An arginine projected from a helix in the middle of the site, offering a charged tip for hydrogen bonds and a long stem to pack against. Lysines, leucines and tyrosines lay around it on this mostly helical face of the target, a polymerase nucleotidyl transferase domain-containing protein. The binder was a nanobody, numbered here sequentially along its chain. All structures and outcomes were computed, and none was tested by experiment.

Target sequence: MTKIEKIKTRLREQVSYLKKQYHIKTLGIFGSYVRGEETPNSDLDILVEFESEYHFGLLTFCRLENYLSDLLGVQVDLVMKDSLKPKIGEQILSEVIYL

Starting nanobody: QVQLQESGGGLVQPGGSLRLSCAASGDISRFNTNGWYRQSPGKQRELVATIFSSGSTNHVYSVKGRFTISRENAKNAWYLQMNSLKPEDTGVYYCHAWSLDLPDSWGQGTQVTVSS

In silico complex, binder last:
Amino acid sequence: MTKIEKIKTRLREQVSYLKKQYHIKTLGIFGSYVRGEETPNSDLDILVEFESEYHFGLLTFCRLENYLSDLLGVQVDLVMKDSLKPKIGEQILSEVIYL
Amino acid sequence: QVQLQESGGGLVQPGGSLRLSCAASGDISRFNTNGWYRQSPGKQRELVATIFSSGSTNHVYSVKGRFTISRENAKNAWYLQMNSLKPEDTGVYYCHAWSLDLPDSWGQGTQVTVSS
């Protein structure tokens, strides 16, 4: 089983909890792990979209990023979907694997 | 490959307590997480609690304040203290050990029945 397949399976086991706890609308993986280009020091890129009715500060965002890093045993780089810039966002959205 | 065995399940009245144990055949400090899941008949297995390698813990909302996960690395074991049990806590409880670099390990399950 590849690292990306293990990561996908692990996140899917947790997705119901994560959506409820952090009010997540969508969660996806992108970047080097999805493209098969990761190195031992690569961050795992995770795309998140929160429910529009939910308002929380940067502290909650950092807690989610840390939770995912601890859960997966790799450094997670958490990215908000609505913060994507147009050019970079097109590539991310074309490769993202939603969970 | 590490083998896991649950114990401590049983029949208990509402409001009662049980302590589940998970014994591992090898070094549990190599896992990123040690956890407990449960499954009611006809439903999907769901997360109950996780203890991380750092020692921090996480409990799902439905058990927070009633259940406590703990770990003894020297004994290759982790536990679930279950207080104030409710009928909706009834199910088969499984322990789980996970890391990115090792094969997953699941226990065989132990039955918990909360019934008057």
């Amino acid at each position: 089983m590849t690292k990306i397949e293990k990561i996908k399976t692990r996140l899917r086991e947790q997705v119901s909890y994560l959506k409820k706890q952090y009010h997540i609308k969508t969660l996806g993986i992108f970047g080097s792990y999805v493209r098969g280009e990761e190195t031992p020091n690569s961050d795992l890129d995770i795309l998140v979209e929160f429910e529009s009715e939910y308002h929380f500060g940067l502290l909650t965002f950092c807690r989610l990023e840390n939770y995912l890093s601890d859960l997966l045993g790799v450094q997670v780089d958490l990215v908000m979907k609505d913060s994507l810039k147009p050019k970079i966002g097109e590539q991310i959205l074309s490769e993202v694997i939603y969970l | 490959q590490v083998q896991l065995q649950e114990s401590g399940g049983g029949l208990v009245q509402p409001g009662g307590s049980l302590r589940l144990s998970c014994a591992a055949s090898g070094d549990i400090s190599r896992f990123n997480t040690n956890g407990w899941y449960r499954q009611s008949p006809g439903k999907q297995r769901e997360l109950v609690a996780t203890i991380f390698s750092s020692g921090s813990t996480n409990h799902v909302y439905s058990v927070k304040g009633r259940f406590t996960i703990s770990r003894e690395n020297a004994k290759n074991a982790w536990y679930l203290q279950m207080n104030s049990l409710k009928p909706e806590d009834t199910g088969v409880y499984y322990c789980h050990a996970w890391s990115l670099d090792l094969p997953d390990s699941w226990g065989q399950g132990t039955q918990v029945t909360v019934s008057s």

That arginine was the target's Arg10, and the nanobody's Thr33 and Tyr37 initially hydrogen-bonded to it. CDR2 covered target Tyr17, Tyr67, Asp70 and Leu71, while CDR3 lay against Lys3, Lys6, Ile7 and Leu72. Each mutant was made from the best design so far, the incumbent, and compared with it.

W98Y+D104E, in CDR3, was a predicted loss. Tyr98 added a hydrogen bond to the backbone of target Leu72 but lacked the tryptophan's packing on Lys6, and the binder's Thr33 slipped off target Leu71. Glu104, like the aspartate, sat near the similarly charged target Glu13. The lost packing may have outweighed the new bond.

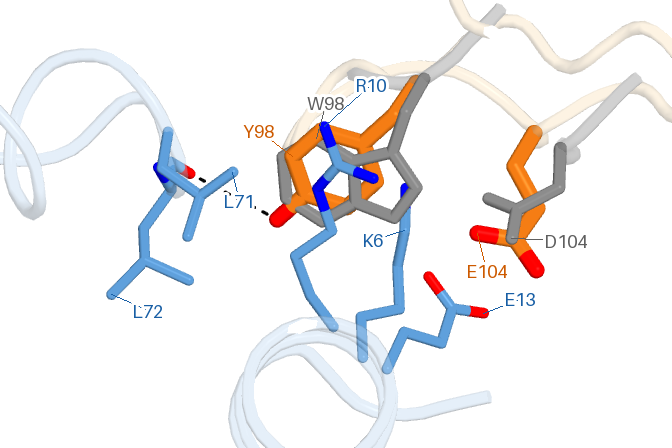
W98Y+D104E near target Lys6, Arg10, Glu13 and Leu72, with old side chains gray, new ones orange and target residues blue. Throughout, dashed lines are the polar contacts of just the one model drawn; the text counts only contacts that most of the models share.

S99E+L100E+L102Q ranked far lower, and no reliable binding pose emerged. In the incumbent, the backbones of Ser99 and Leu102 hydrogen-bonded to target Lys6, while Leu100 rested on Lys3 and Ile7. Acids might seem suited to nearby lysines, but burying a charge in place of Leu100 was plausibly costly.

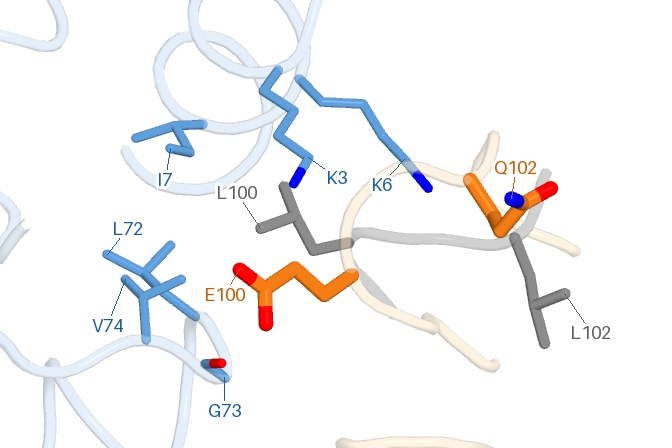
L100E+L102Q laid onto the incumbent's pose, near target Lys3, Lys6 and Ile7.

N58Y+D101F was predicted to be neutral. In CDR2, Tyr58 still packed on target Tyr17 but gave up the asparagine's hydrogen bond to it and the contact with Tyr67. In CDR3, Phe101 lay on target Lys3 and Val74, where the aspartate had only grazed the surface. Gains and losses may have cancelled, and the starting design stayed.

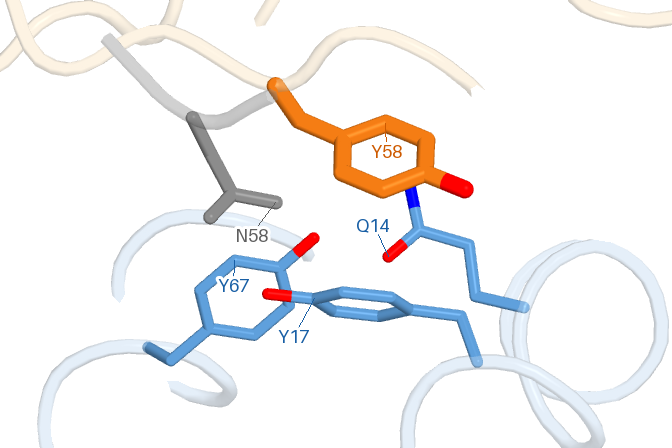
N58Y beside target Gln14, Tyr17 and Tyr67.

With F52I+N58A+S99D, a weaker binder was expected. Phe52 in CDR2 had spanned target Tyr67, Asp70 and Leu71, whereas isoleucine reached only Asp70. Ala58 kept its packing but could not hydrogen-bond to target Tyr17, and Asp99 preserved the backbone bond to Lys6. New bonds from the binder's Asn32 to the target backbone apparently failed to offset the thinner CDR2 coverage.

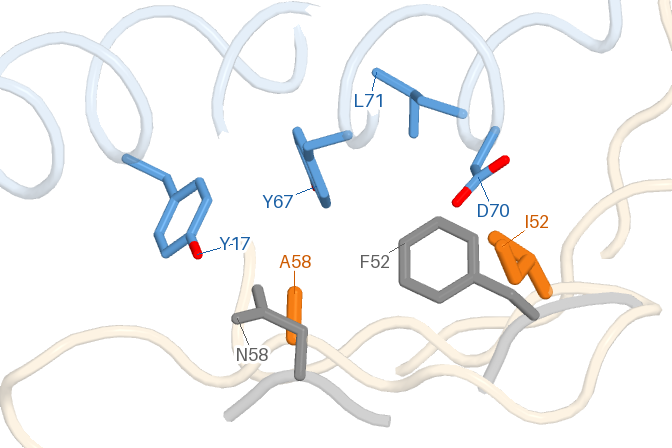
F52I+N58A facing target Tyr17, Tyr67, Asp70 and Leu71.

T33S+N58Y gave a predicted gain and became the incumbent. Ser33 in CDR1 kept the hydrogen bond to target Arg10 while shedding contact with Leu71, and Tyr58 this time packed on both Tyr17 and Tyr67. Elsewhere, the binder's Ser54 bonded to target Asp70 and its Asn32 met Gly73, though framework Tyr37 lost its bonds to Arg10 and Gln14. The nanobody seemed to have resettled, so neither substitution could take sole credit.

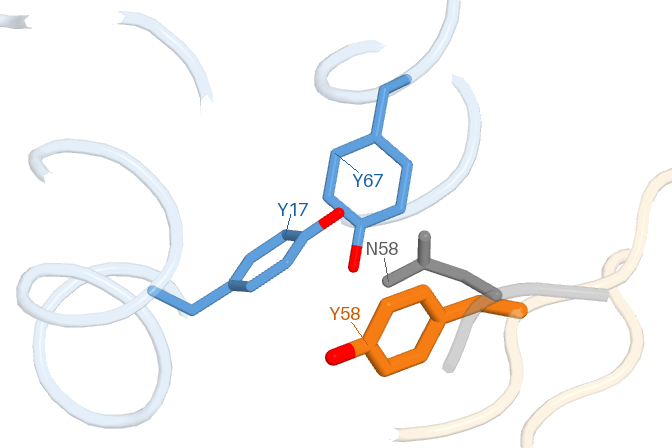
N58Y with target Tyr17 and Tyr67.

S33I+L102F was predicted to be strongly deleterious. Ile33 packed on target Leu71 but had no hydroxyl to offer Arg10, while Phe102 retained the backbone bond to Lys6. Leaving the arginine's charged tip without that partner was the likelier problem, although the bulkier Phe102 could have contributed.

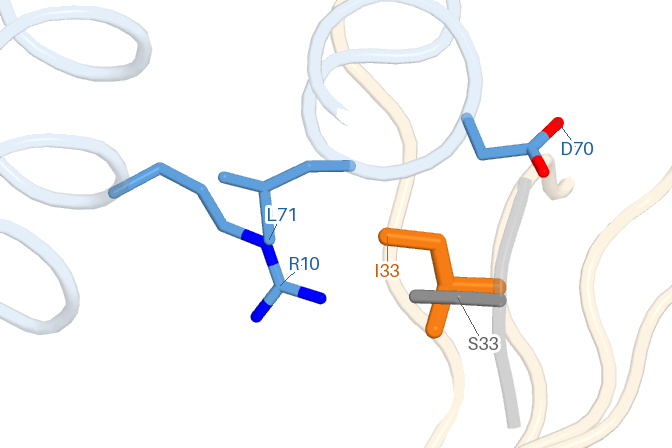
S33I near target Arg10, Asp70 and Leu71.

F52Y+W98Y+D104E ranked higher and was carried forward. Tyr52 kept the phenylalanine's packing and added hydrogen bonds to target Gln14 and Tyr67. Tyr98 bonded to the backbone of target Leu72, now without sacrificing Lys6, and the binder's Leu100 gained packing and a backbone bond on that lysine. Glu104 only brushed Lys6, with which Asp104 had formed a salt bridge in the incumbent. Since W98Y+D104E had lost earlier, Tyr52 was a likely source of the gain, but the background had changed too.

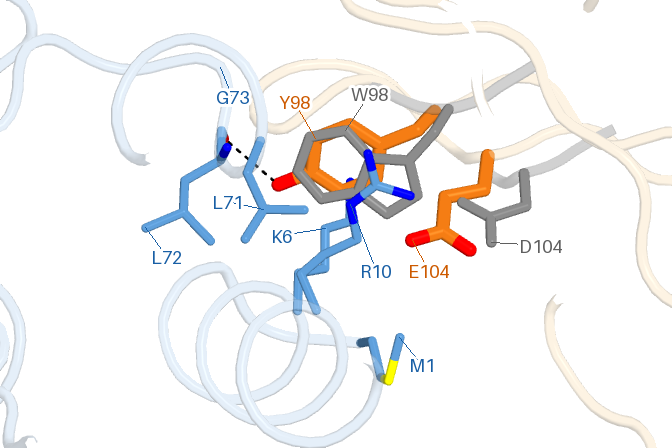
W98Y+D104E near target Lys6, Arg10 and Leu72.

A large predicted loss followed from L100S+E104S, which yielded no trustworthy pose. Leu100 had nestled among target Lys3, Lys6, Ile7 and Val74, whereas Glu104 had hardly made contact. The leucine was therefore the main suspect, as serine is too small and polar to fill a patch made of aliphatic side chains and lysine stems.

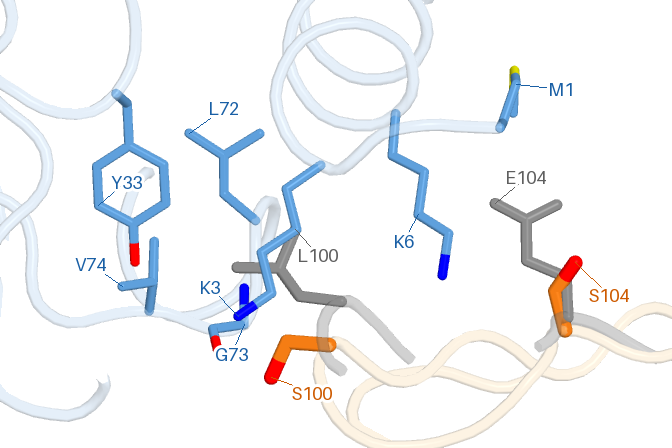
L100S+E104S laid onto the incumbent's pose, near target Lys3, Lys6 and Val74.

Y52S+L100I was expected to be a much weaker binder. Ile100 reproduced the leucine's contacts. Ser52 hydrogen-bonded to target Asp70 but lost the ring's packing on Tyr67, Asp70 and Leu71, along with the bonds to Gln14 and Tyr67. This pointed to position 52, where a hydroxyl without the ring seemed insufficient.

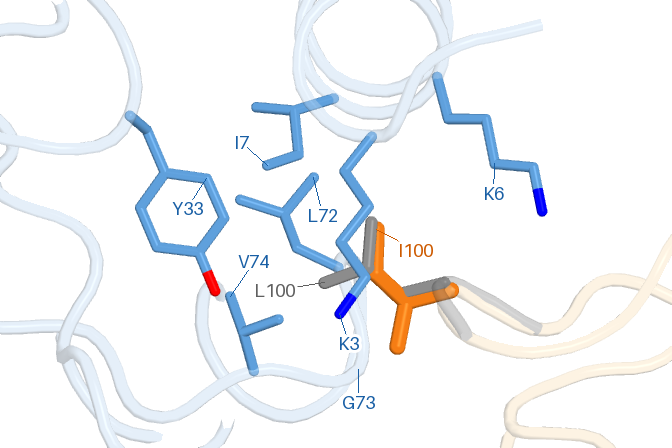
L100I among target Lys3, Lys6, Ile7 and Val74.

Y52W+Y58Q+S99P fell far below the incumbent in the ranking, and the complex could not be modelled with confidence. Tryptophan might have crowded the space Tyr52 occupied, and glutamine removed the ring lying on target Gln14 and Tyr17. Proline might have distorted the CDR3 backbone where it bonded to target Lys6. These possibilities could not be separated.

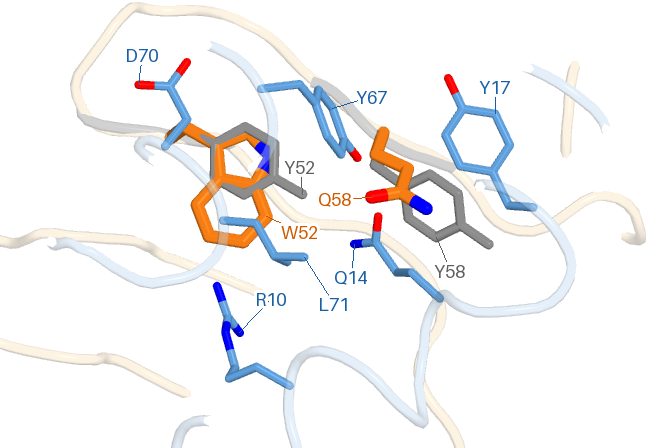
Y52W+Y58Q laid onto the incumbent's pose, near target Gln14, Tyr17, Tyr67 and Leu71.

For Y52F+Y58D+E104D, the predicted loss was large. Phe52 packed as the tyrosine had but lacked its hydrogen bonds. Asp58 bonded to target Tyr17 and touched Tyr67 instead of Gln14, and Asp104 restored the salt bridge with Lys6. Meanwhile, the binder's Tyr37 lost its contact with target Glu13, and Leu100 its backbone bond to Lys6. The new charged contacts apparently could not compensate.

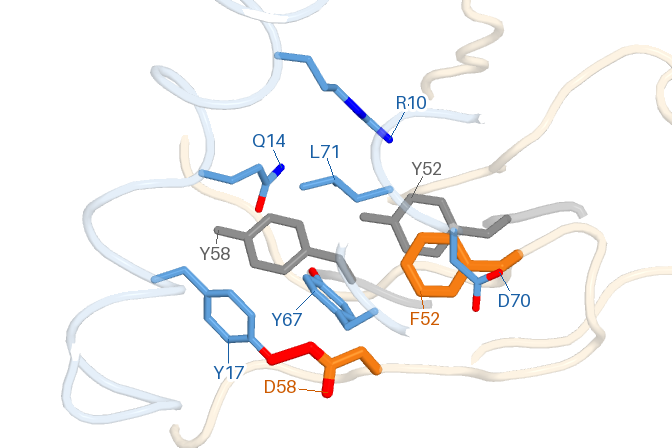
Y52F+Y58D near target Gln14, Tyr17, Tyr67 and Asp70.

N32H+Y52F was predicted to be deleterious. His32 in CDR1 kept the packing on target Gly73 and added a bond to its backbone, while Phe52 again forfeited the bonds to Gln14 and Tyr67. The binder's Tyr58 also drew away from Gln14, and Tyr98 from Lys6. This was the closest test of the Tyr52 hydroxyl and suggested that it mattered, though a cost from histidine remained possible.

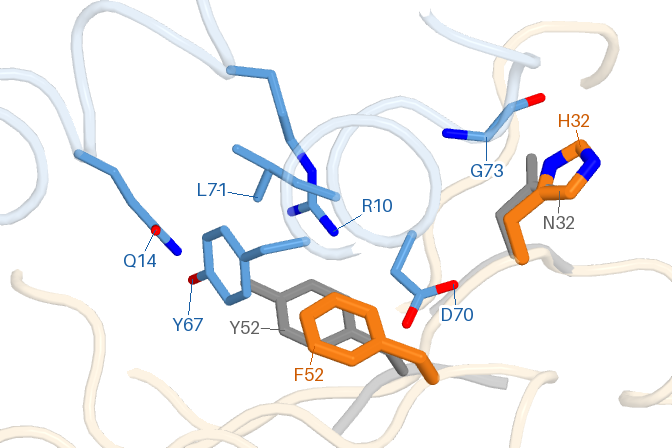
N32H+Y52F near target Gln14, Tyr67 and Gly73.

Y52F+Y58N+Y98W, a return to the starting residues at these positions, ranked lower. Asn58 regained its hydrogen bond to target Tyr17, but Phe52 lost those to Gln14 and Tyr67, and Trp98 lost the one to the Leu72 backbone. The binder's Tyr37 also left target Glu13. Both aromatic replacements kept their packing, suggesting that the tyrosines had supplied useful polar contacts on top of it.

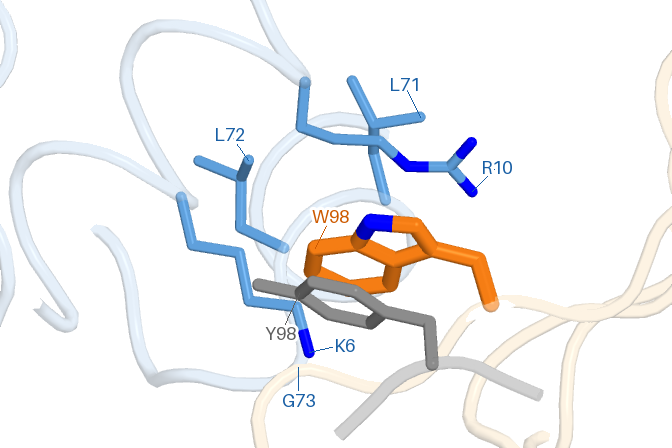
Y98W beside target Lys6, Arg10 and Leu72.

N32S+D101F was predicted to be beneficial and took over as incumbent. Ser32 only skimmed target Gly73, where the asparagine had packed. Phe101 exchanged the aspartate's salt bridge with target Lys3 for packing on Lys3 and Val74. The binder's Leu100 now also reached the target's Tyr33, and Glu104 settled against Lys6. An exposed salt bridge competes with water, so broader nonpolar contact may have been worth more, although D101F was never tried alone.

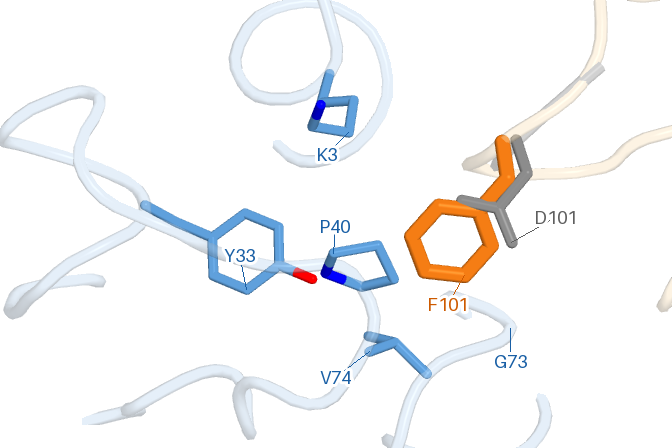
D101F near target Lys3, Tyr33 and Val74.

S32T+T50D+L102I ranked about level with the incumbent, which was retained. Thr32 recovered packing on target Gly73, and Ile102 kept the backbone bond to Lys6. In CDR2, Asp50 formed a salt bridge with target Arg10, which the threonine had scarcely reached. The cost of stripping water from a carboxylate may have absorbed that benefit.

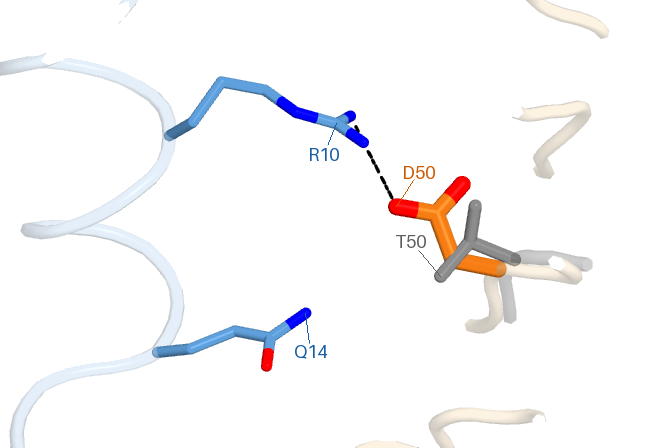
T50D beside target Arg10 and Gln14.

L100G+P103G brought a large predicted loss, with no dependable pose. Gly100 lacked the side chain that had contacted target Lys3, Lys6, Ile7, Tyr33 and Val74. Pro103 had made little contact but may have stiffened CDR3, so the glycines probably both emptied the hydrophobic patch and loosened the loop.

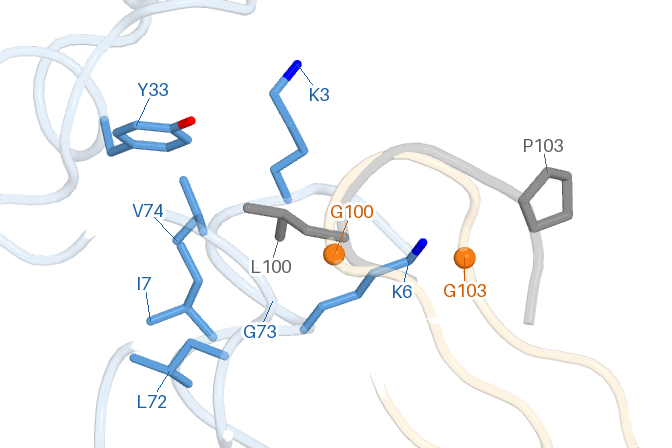
L100G+P103G laid onto the incumbent's pose, near target Lys3, Lys6, Ile7, Tyr33 and Val74.

The best design overall carried N32S+T33S+F52Y+N58Y+W98Y+D101F+D104E. It ranked far higher than the start, and its interface was predicted with confidence.

Final nanobody: QVQLQESGGGLVQPGGSLRLSCAASGDISRFSSNGWYRQSPGKQRELVATIYSSGSTYHVYSVKGRFTISRENAKNAWYLQMNSLKPEDTGVYYCHAYSLFLPESWGQGTQVTVSS

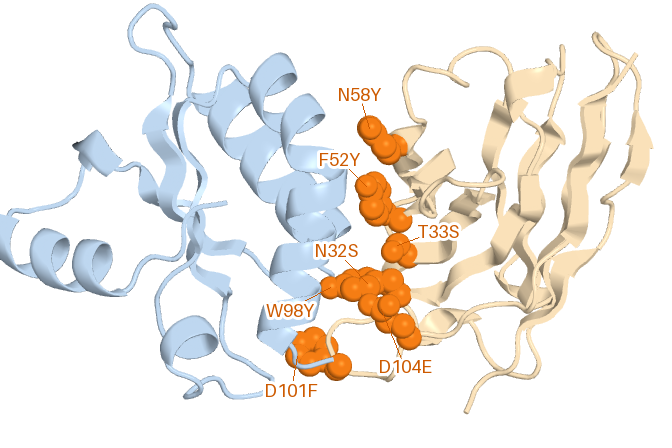
The final complex, with the target pale blue, the binder pale orange and side chains that differ from the start as orange spheres.

Although substitutions always came in combination, the predictions most consistently favored a tyrosine at binder position 52 and an aliphatic side chain at 100. Tyr52 covered target Tyr67, Asp70 and Leu71 while bonding to Gln14 and Tyr67. Leu100 filled the patch around target Ile7 and Val74, next to CDR3 backbone bonds to Lys6. Around these anchors, the predictions favored a small hydroxyl residue at 33 for target Arg10, tyrosine at 58 against Tyr17, tyrosine at 98 reaching the Leu72 backbone, and phenylalanine at 101 over Lys3 and Val74. The binder's Tyr37 and Ser54 added bonds to target Glu13 and Asp70.

The changes to avoid, by these predictions, were replacing Tyr52, making position 100 polar or tiny, removing the hydroxyl at 33 and, more tentatively, altering the CDR3 backbone with proline or glycine. Despite the site's lysines and arginine, mutants that added salt bridges ranked no higher. The predictions favored packing against the stems of those residues, supported by well-placed hydrogen bonds.